# Nanobody mutations against a Dyadobacter DUF2642 protein

A phenylalanine, flanked by a serine and an asparagine, sits on one strand of our target, a DUF2642 domain-containing protein from Dyadobacter. The binder was a 125-residue nanobody, and each mutant was made from the best design so far, called the working design. All structures and binding outcomes came from computed models of the complex, and none was measured.

Target sequence: MSKRLVRISSTQLSAQLQSLVKQEITAVLNNGKTYFGTLASFNENSLVIEDTRSHPHTLVISELYEVVYDANSALNINS

Starting nanobody: QVQLQESGGGLVQAGGSLRLSCAASGRTDSIYFMGWFRQAPGKEREFVATIDLILDETYYTDSVKGRFTISRDNAKNTVYLQMNSLKPDDTAVYYCAAARGSGGGELTESEADYWGQGTQVTVSS

The predicted pose of the binder on its target:
Amino acid sequence: MSKRLVRISSTQLSAQLQSLVKQEITAVLNNGKTYFGTLASFNENSLVIEDTRSHPHTLVISELYEVVYDANSALNINS
Amino acid sequence: QVQLQESGGGLVQAGGSLRLSCAASGRTDSIYFMGWFRQAPGKEREFVATIDLILDETYYTDSVKGRFTISRDNAKNTVYLQMNSLKPDDTAVYYCAAARGSGGGELTESEADYWGQGTQVTVSS
């Protein structure tokens, strides 16, 4: 299956988070750290990503560089 | 593979209080939202309250604000709905709901992944 990666900058992220709930995403932080998992929840300041071992991670949105997801996978993993 | 069990319903006079409980069992480690809906006779099921189990945020429908409080236990497997100043209009079957994810405030019925069987609350005048 080919991937079609979509990158959402931190400035555009709030408008798109609702559509990403329960989808697999990669969150890239400004410090270069990355988290892969499923978007579980968010508020105006934070989002929660569930990793592949079902462990939640709370990330501060202002510390994000971008979020990446595979548009071809819709609610699927990014392979 | 998640089971929800409500308890605490019953008959109470207007102005009274009840506390509902909902215990989750099974594969609960990916449940991040729990909440309550209610359905009065002849009406559609409506949102009452939800809690985000990770961010610890609560949301309520307007008609219950200030009277109902949702809370949870430390293990995040049981939620409670404390219902005070009950009115006859609160009479309904109350359903516990749980979700693997939600965003932006209240839990929608379509976002709920698991449902309990409901518990009857009847408020007499």
């Amino acid at each position: 299956m080919s991937k079609r990666l979509v990158r959402i900058s931190s400035t555009q992220l709030s408008a798109q988070l609702q559509s990403l709930v329960k989808q697999e995403i990669t969150a890239v932080l400004n410090n270069g750290k990355t988290y892969f998992g499923t978007l579980a929840s968010f508020n105006e300041n934070s989002l929660v990503i569930e990793d592949t071992r079902s462990h939640p991670h709370t990330l501060v949105i202002s510390e994000l560089y971008e979020v990446v997801y595979d548009a071809n996978s819709a609610l699927n993993i990014n392979s | 593979q998640v089971q929800l069990q409500e308890s605490g319903g019953g008959l109470v006079q207007a102005g009274g209080s009840l506390r509902l409980s909902c215990a989750a069992s099974g594969r609960t480690d990916s449940i991040y939202f729990m909440g309550w809906f209610r359905q009065a006779p002849g009406k559609e099921r409506e949102f009452v309250a939800t809690i985000d189990l990770i961010l610890d945020e609560t949301y309520y429908t307007d008609s219950v604000k200030g009277r109902f409080t949702i809370s949870r236990d430390n293990a995040k497997n049981t939620v409670y709905l404390q219902m005070n100043s009950l009115k006859p209009d609160d009479t309904a079957v109350y359903y516990c709901a749980a979700a693997r994810g939600s965003g932006g405030g209240e839990l929608t019925e379509s976002e709920a992944d698991y449902w309990g069987q409901g518990t009857q609350v009847t408020v007499s005048s």

Numbering runs sequentially along each chain rather than by an antibody scheme. Residues belong to the nanobody unless assigned to the target.

## The nanobody's three binding loops

The first mutant combined Y32R in CDR1 with D113T in CDR3. The starting design had no reliable placement on the target, so none of its residues had assignable contacts. For this variant, predicted affinity declined. It too lacked a dependable pose, leaving the loss unexplained.

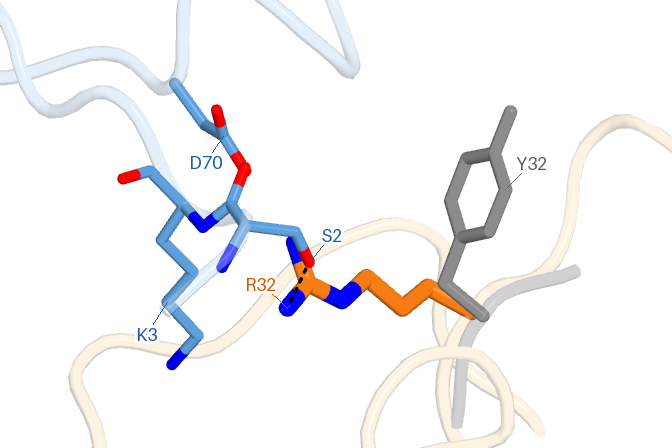
Y32R near target Ser2, Lys3 and Asp70, with the old binder laid onto the new pose, the old side chain in gray, the new one in orange and target residues in blue. The close-ups each come from a single predicted structure, whose polar contacts are dashed; the description keeps to bonds found in a majority of the models.

S102D exchanged a small hydroxyl side chain in CDR3 for a carboxylate. The change seemed to hurt modelled binding. Placement remained uncertain, so the added charge could not be tied to any target residue.

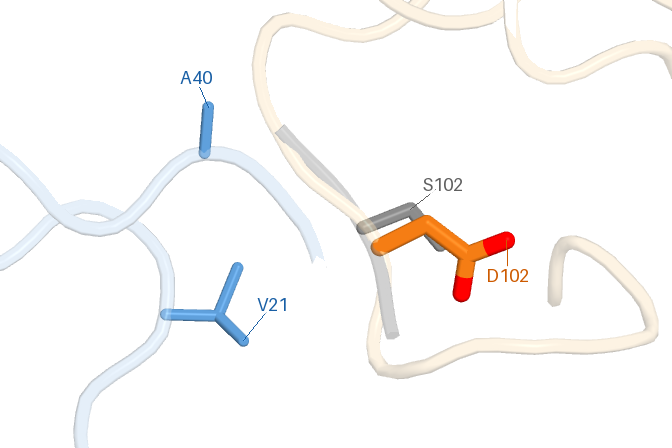
S102D with target Val21 and Ala40.

E106P replaced a CDR3 glutamate with proline. Carrying it, the nanobody was predicted to bind more weakly than the working design. Proline removes a charge and restricts the backbone, but no settled pose showed whether either mattered.

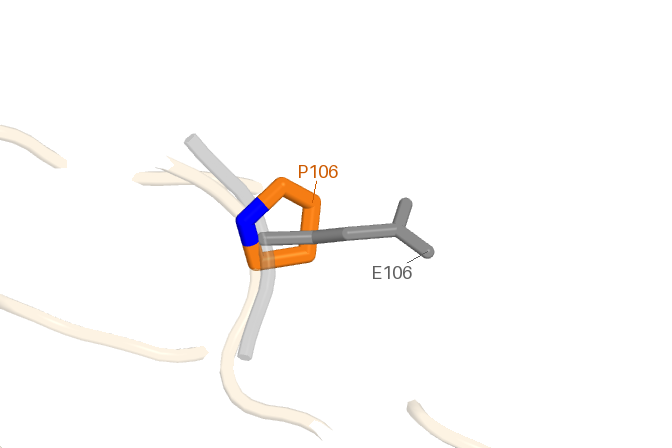
E106P, with no target residue close enough to draw.

S102G and D113N removed a hydroxyl and a negative charge from CDR3. Computed against the working design, the outcome was negative for binding. The complex stayed ill defined, and the two effects could not be separated.

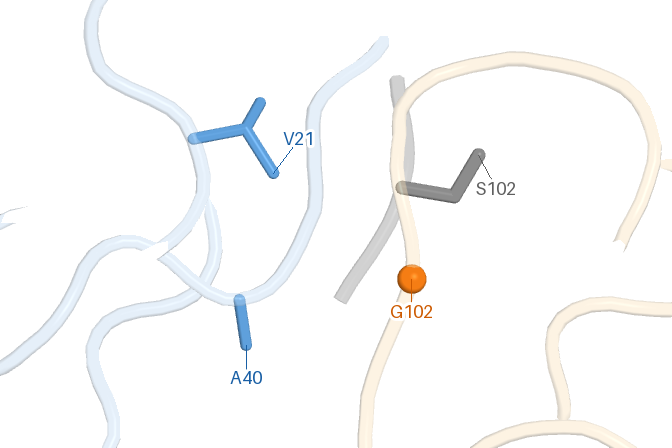
S102G beside target Val21 and Ala40.

G101R put a long, positively charged side chain on a CDR3 glycine. For this variant, expected binding was weaker than the working design's. Lost loop flexibility was a possible cause, with no trustworthy pose to confirm it.

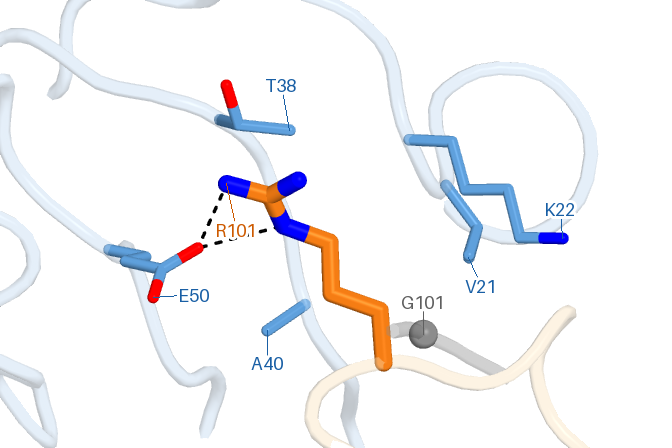
G101R among target Val21, Lys22, Thr38, Ala40 and Glu50.

F33M swapped a CDR1 aromatic ring for a flexible chain, while S102E added an acid to CDR3. Predicted affinity fell, again without dependable contacts to explain why.

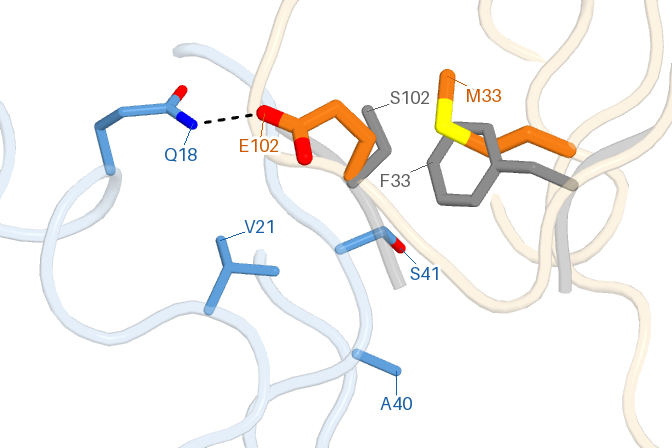
F33M and S102E with target Gln18, Val21, Ala40 and Ser41.

S30H enlarged a CDR1 serine, and R100G stripped a basic side chain from CDR3. The pair appeared to harm computed binding. The nanobody still had no clear placement, and neither mutation could be singled out.

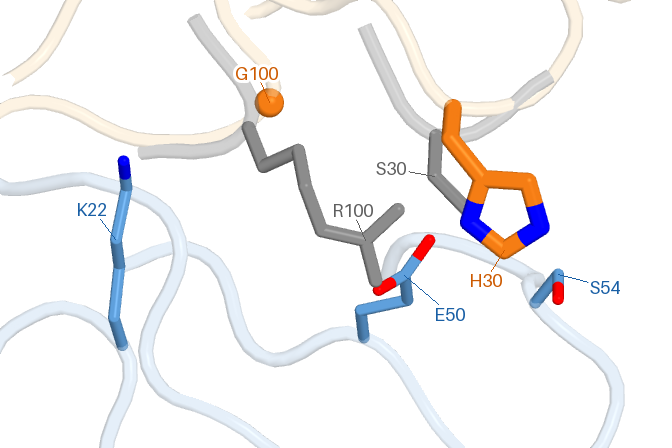
S30H and R100G with target Lys22, Glu50 and Ser54.

E57P in CDR2 and S102K in CDR3 traded an acid for proline and a serine for a base. With both, the modelled interaction was weaker than the working design's. No firm pose emerged, and the starting sequence remained the working design.

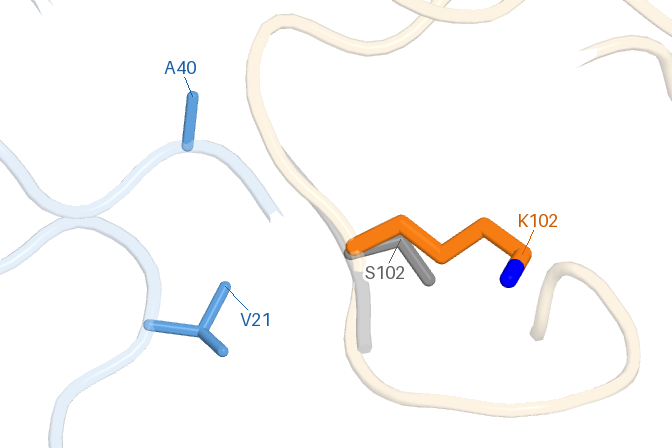
S102K near target Val21 and Ala40.

## CDR3 and the target surface around Lys22, Ala40 and Phe42

E111D shortened a CDR3 acid, which had no assignable contacts, by one methylene. Against the working design, the computed outcome was positive for binding, and the mutation was kept. The nanobody now took a defined pose, with a backbone hydrogen bond linking Asp111 to target Lys22. Ser102 and Gly104 paired main chain to main chain with target Ala40 and Phe42, respectively. Since the charge was unchanged, the shorter side chain probably helped the loop fit against the target.

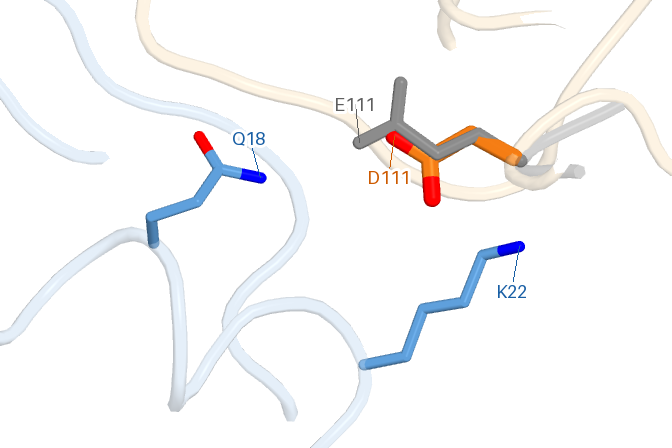
E111D with target Gln18 and Lys22.

S102P altered the serine whose backbone bonded to that of target Ala40. Binding was expected to be far weaker than the working design's, and the defined pose disappeared. Proline has no amide hydrogen and allows few backbone angles, either of which could have prevented pairing with the target strand.

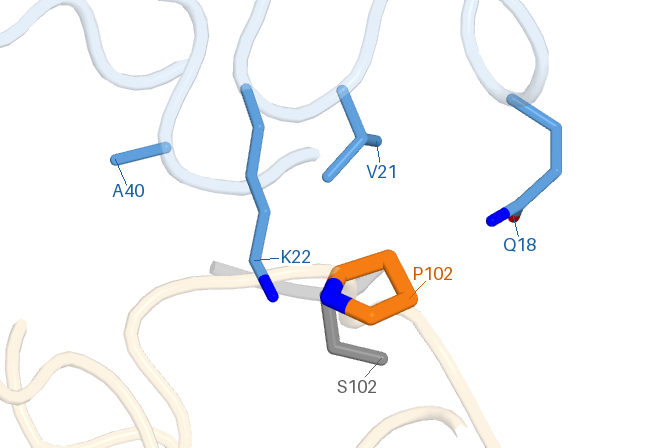
S102P laid onto the earlier design's pose, with target Gln18, Val21, Lys22 and Ala40.

G104K and E106P changed the glycine paired with target Phe42 and a glutamate with no consistent target contact. Predicted affinity improved, and both were carried forward. Lys104 lay against target Phe42 and made a backbone hydrogen bond to target Gln18, while Pro106 found no regular partner. Lysine's long hydrocarbon stem can cover an aromatic ring, which may have outweighed the lost main-chain pairing.

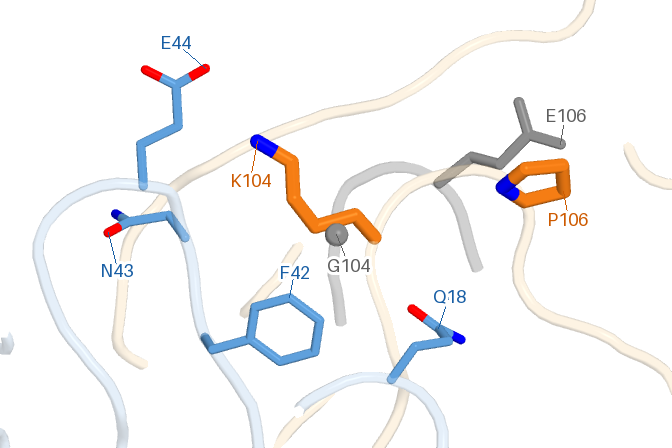
G104K and E106P with target Gln18, Phe42, Asn43 and Glu44.

K104G removed the lysine that touched target Gln18 and Phe42, leaving Pro106 in place. The change seemed to hurt modelled binding badly, and the pose became unreliable. This isolated Lys104 as the likely source of the preceding gain, consistent with the poor showing of E106P alone in the starting design.

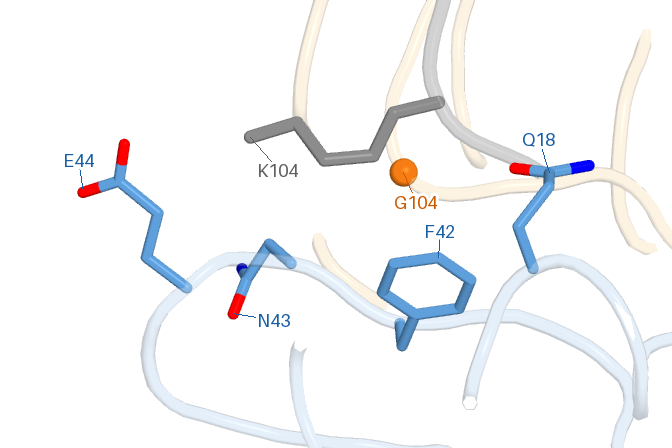
K104G with target Gln18, Phe42, Asn43 and Glu44.

G101T and S102T placed two threonines in CDR3. Gly101 had only grazed target Val21, Lys22 and Ala40, and Ser102 had held the backbone bond to that alanine. Carrying both, the nanobody formed a far weaker predicted interaction than the working design. It had no stable placement. Branched side chains may have crowded a stretch that ran close to the target, though neither was tested alone.

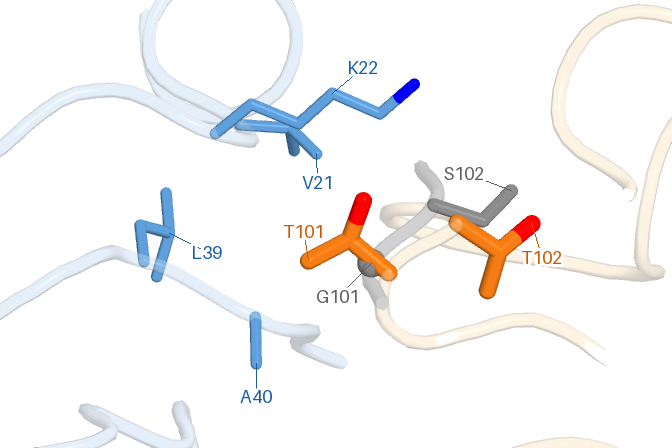
G101T and S102T with target Val21, Lys22, Leu39 and Ala40.

## The strand face around target Ser41, Val48 and Glu50

Y32N and D52Q changed CDR1 and CDR2 together. Tyr32 had rested on target Ala40, Glu50 and Pro56 and hydrogen-bonded to that glutamate, while Asp52 had hydrogen-bonded to target Ser41. The computed outcome was strongly negative for binding, and no credible pose remained. Asparagine could hardly replace tyrosine's broad ring and reach, but losing the charge at position 52 may also have contributed.

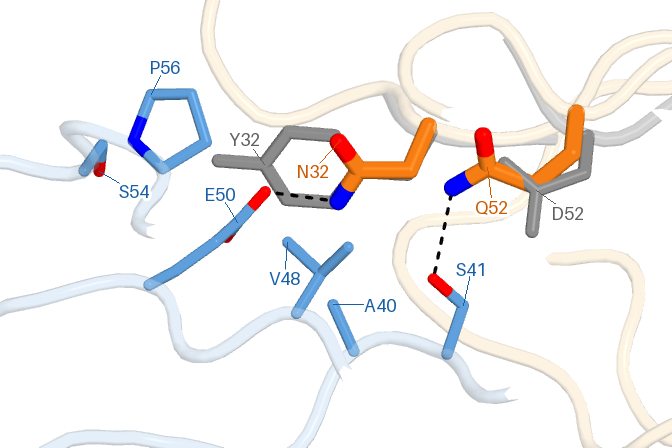
Y32N and D52Q with target Ala40, Ser41, Val48, Glu50, Ser54 and Pro56.

I54P replaced a CDR2 isoleucine nestled against target Val48 and Pro56. For this variant, expected binding was weaker than the working design's. Pro54 kept only the valine contact, and new packing between Lys104 and target Glu44 did not make up the difference. Isoleucine's longer reach probably let it span both nonpolar residues.

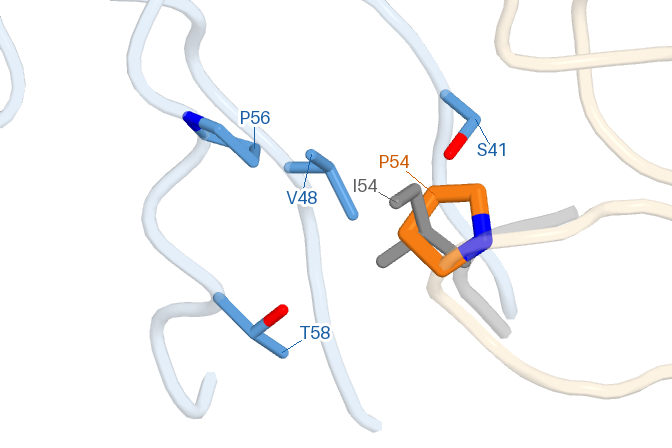
I54P with target Ser41, Val48, Pro56 and Thr58.

S102G, this time alone, removed the side chain from the residue paired with target Ala40. Predicted affinity rose, and Gly102 joined the working design. The main-chain hydrogen bond survived, so the contacts did not explain the gain, although glycine may have eased the backbone geometry. The earlier mutant containing S102G had also carried D113N and lacked a defined pose, which could account for its different result.

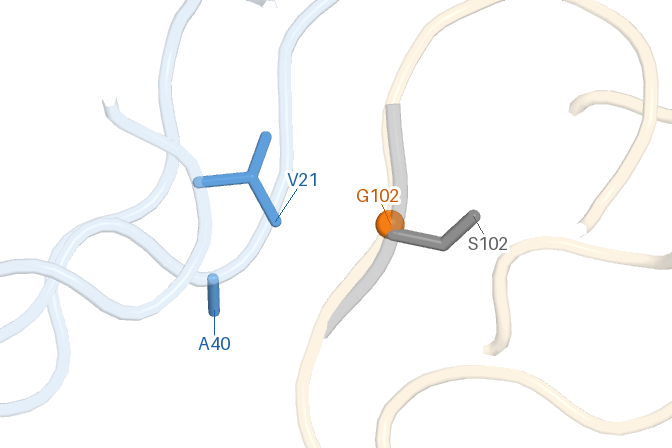
S102G with target Val21 and Ala40.

D29Q and D52E altered two aspartates. Asp29 in CDR1 had brushed target Ser54, and Asp52 in CDR2 had hydrogen-bonded to target Ser41. The pair seemed to help modelled binding, and both were kept. Gln29 lightly touched target Glu50 and Ser54, while Glu52 retained the hydrogen bond and also packed against the serine. The longer acid may have fitted better, or removing a negative charge near target Glu50 may have eased repulsion. No mutant separated these possibilities.

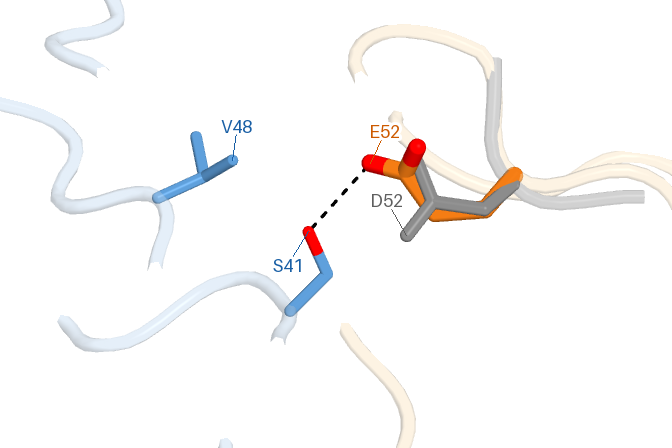
D52E with target Ser41 and Val48.

## Either side of target Phe42

G103D and D113E both fell in CDR3. Gly103 had made glancing contact with target Gln18, Val21 and Phe42, and Asp113 had formed a salt bridge with target Lys22. With these mutations, the predicted interaction was far weaker than the working design's. Asp103 packed against target Gln18 and hydrogen-bonded to it, but Glu113 had no lasting target contact. The backbone bonds from Gly102 to target Ala40 and from Asp111 to target Lys22 were lost as well. Either mutation could have shifted the loop, and the local gain apparently counted for less than the lost anchors.

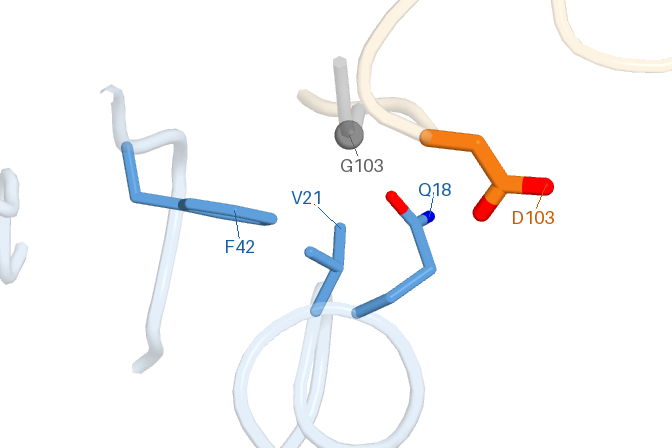
G103D with target Gln18, Val21 and Phe42.

L55N and G102S changed a CDR2 leucine seated against target Phe42, Asn43 and Val48, and the glycine paired with target Ala40. Computed against the working design, the outcome was sharply negative for binding, and the pose was no longer dependable. Serine at position 102 had been compatible with a defined pose before, so a polar amide on this largely hydrophobic patch was the likelier cause, though L55N was not tested alone.

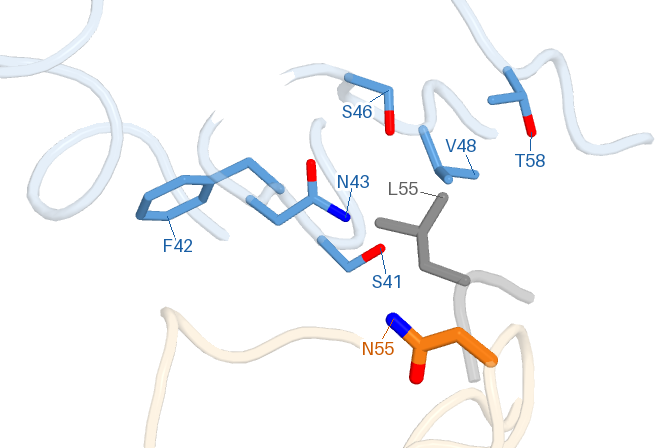
L55N with target Ser41, Phe42, Asn43, Ser46, Val48 and Thr58.

## The whole interface

The best design carried D29Q, D52E, S102G, G104K, E106P and E111D. Its predicted binding was far better than the starting nanobody's, and its interface was modelled with confidence.

Final nanobody: QVQLQESGGGLVQAGGSLRLSCAASGRTQSIYFMGWFRQAPGKEREFVATIELILDETYYTDSVKGRFTISRDNAKNTVYLQMNSLKPDDTAVYYCAAARGGGKGPLTESDADYWGQGTQVTVSS

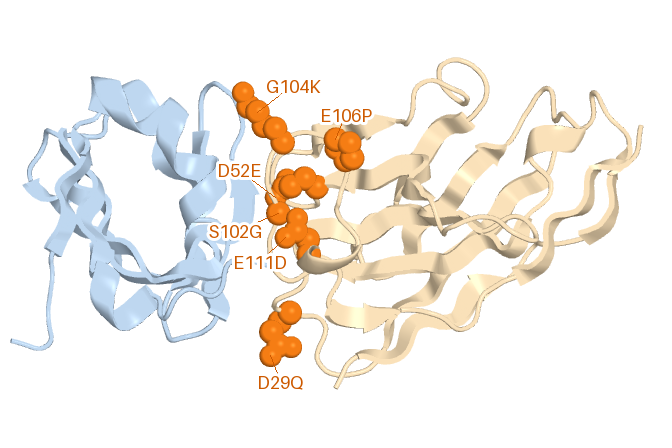
The final complex, with the target in pale blue, the binder in pale orange and side chains that differ from the start as orange spheres.

The predictions favored a CDR3 that ran close to the target and paired with the backbone of target Ala40. Glycine did best at position 102 once a pose was established, and every mutant that added bulk at positions 101 to 103 fared worse, though several carried a second mutation. Position 104 favored lysine, which in the final model covered target Phe42, made a backbone hydrogen bond to target Gln18 and formed a salt bridge with target Glu44. Short acids suited the region around target Lys22, where Asp111 made a backbone bond and Asp113 a salt bridge.

On the strand face, the models favored nonpolar packing bordered by polar contacts. Tyr32 covered target Ala40 and Pro56, Ile54 spanned target Val48 and Pro56, and Leu55 lay across target Phe42 and Val48. Target Glu50 took hydrogen bonds from Ser30 and Tyr32 and a salt bridge from Arg100. Phe33 and Glu52 met target Ser41, and Glu57 hydrogen-bonded to target Asn43.

Overall, the predictions favored keeping an aromatic ring at binder position 32, an acid at 52 and aliphatic side chains at 54 and 55. They argued against proline at 54 or 102, against returning 104 to glycine, and against gaining a local contact at the expense of CDR3's hold on target Lys22 and Ala40.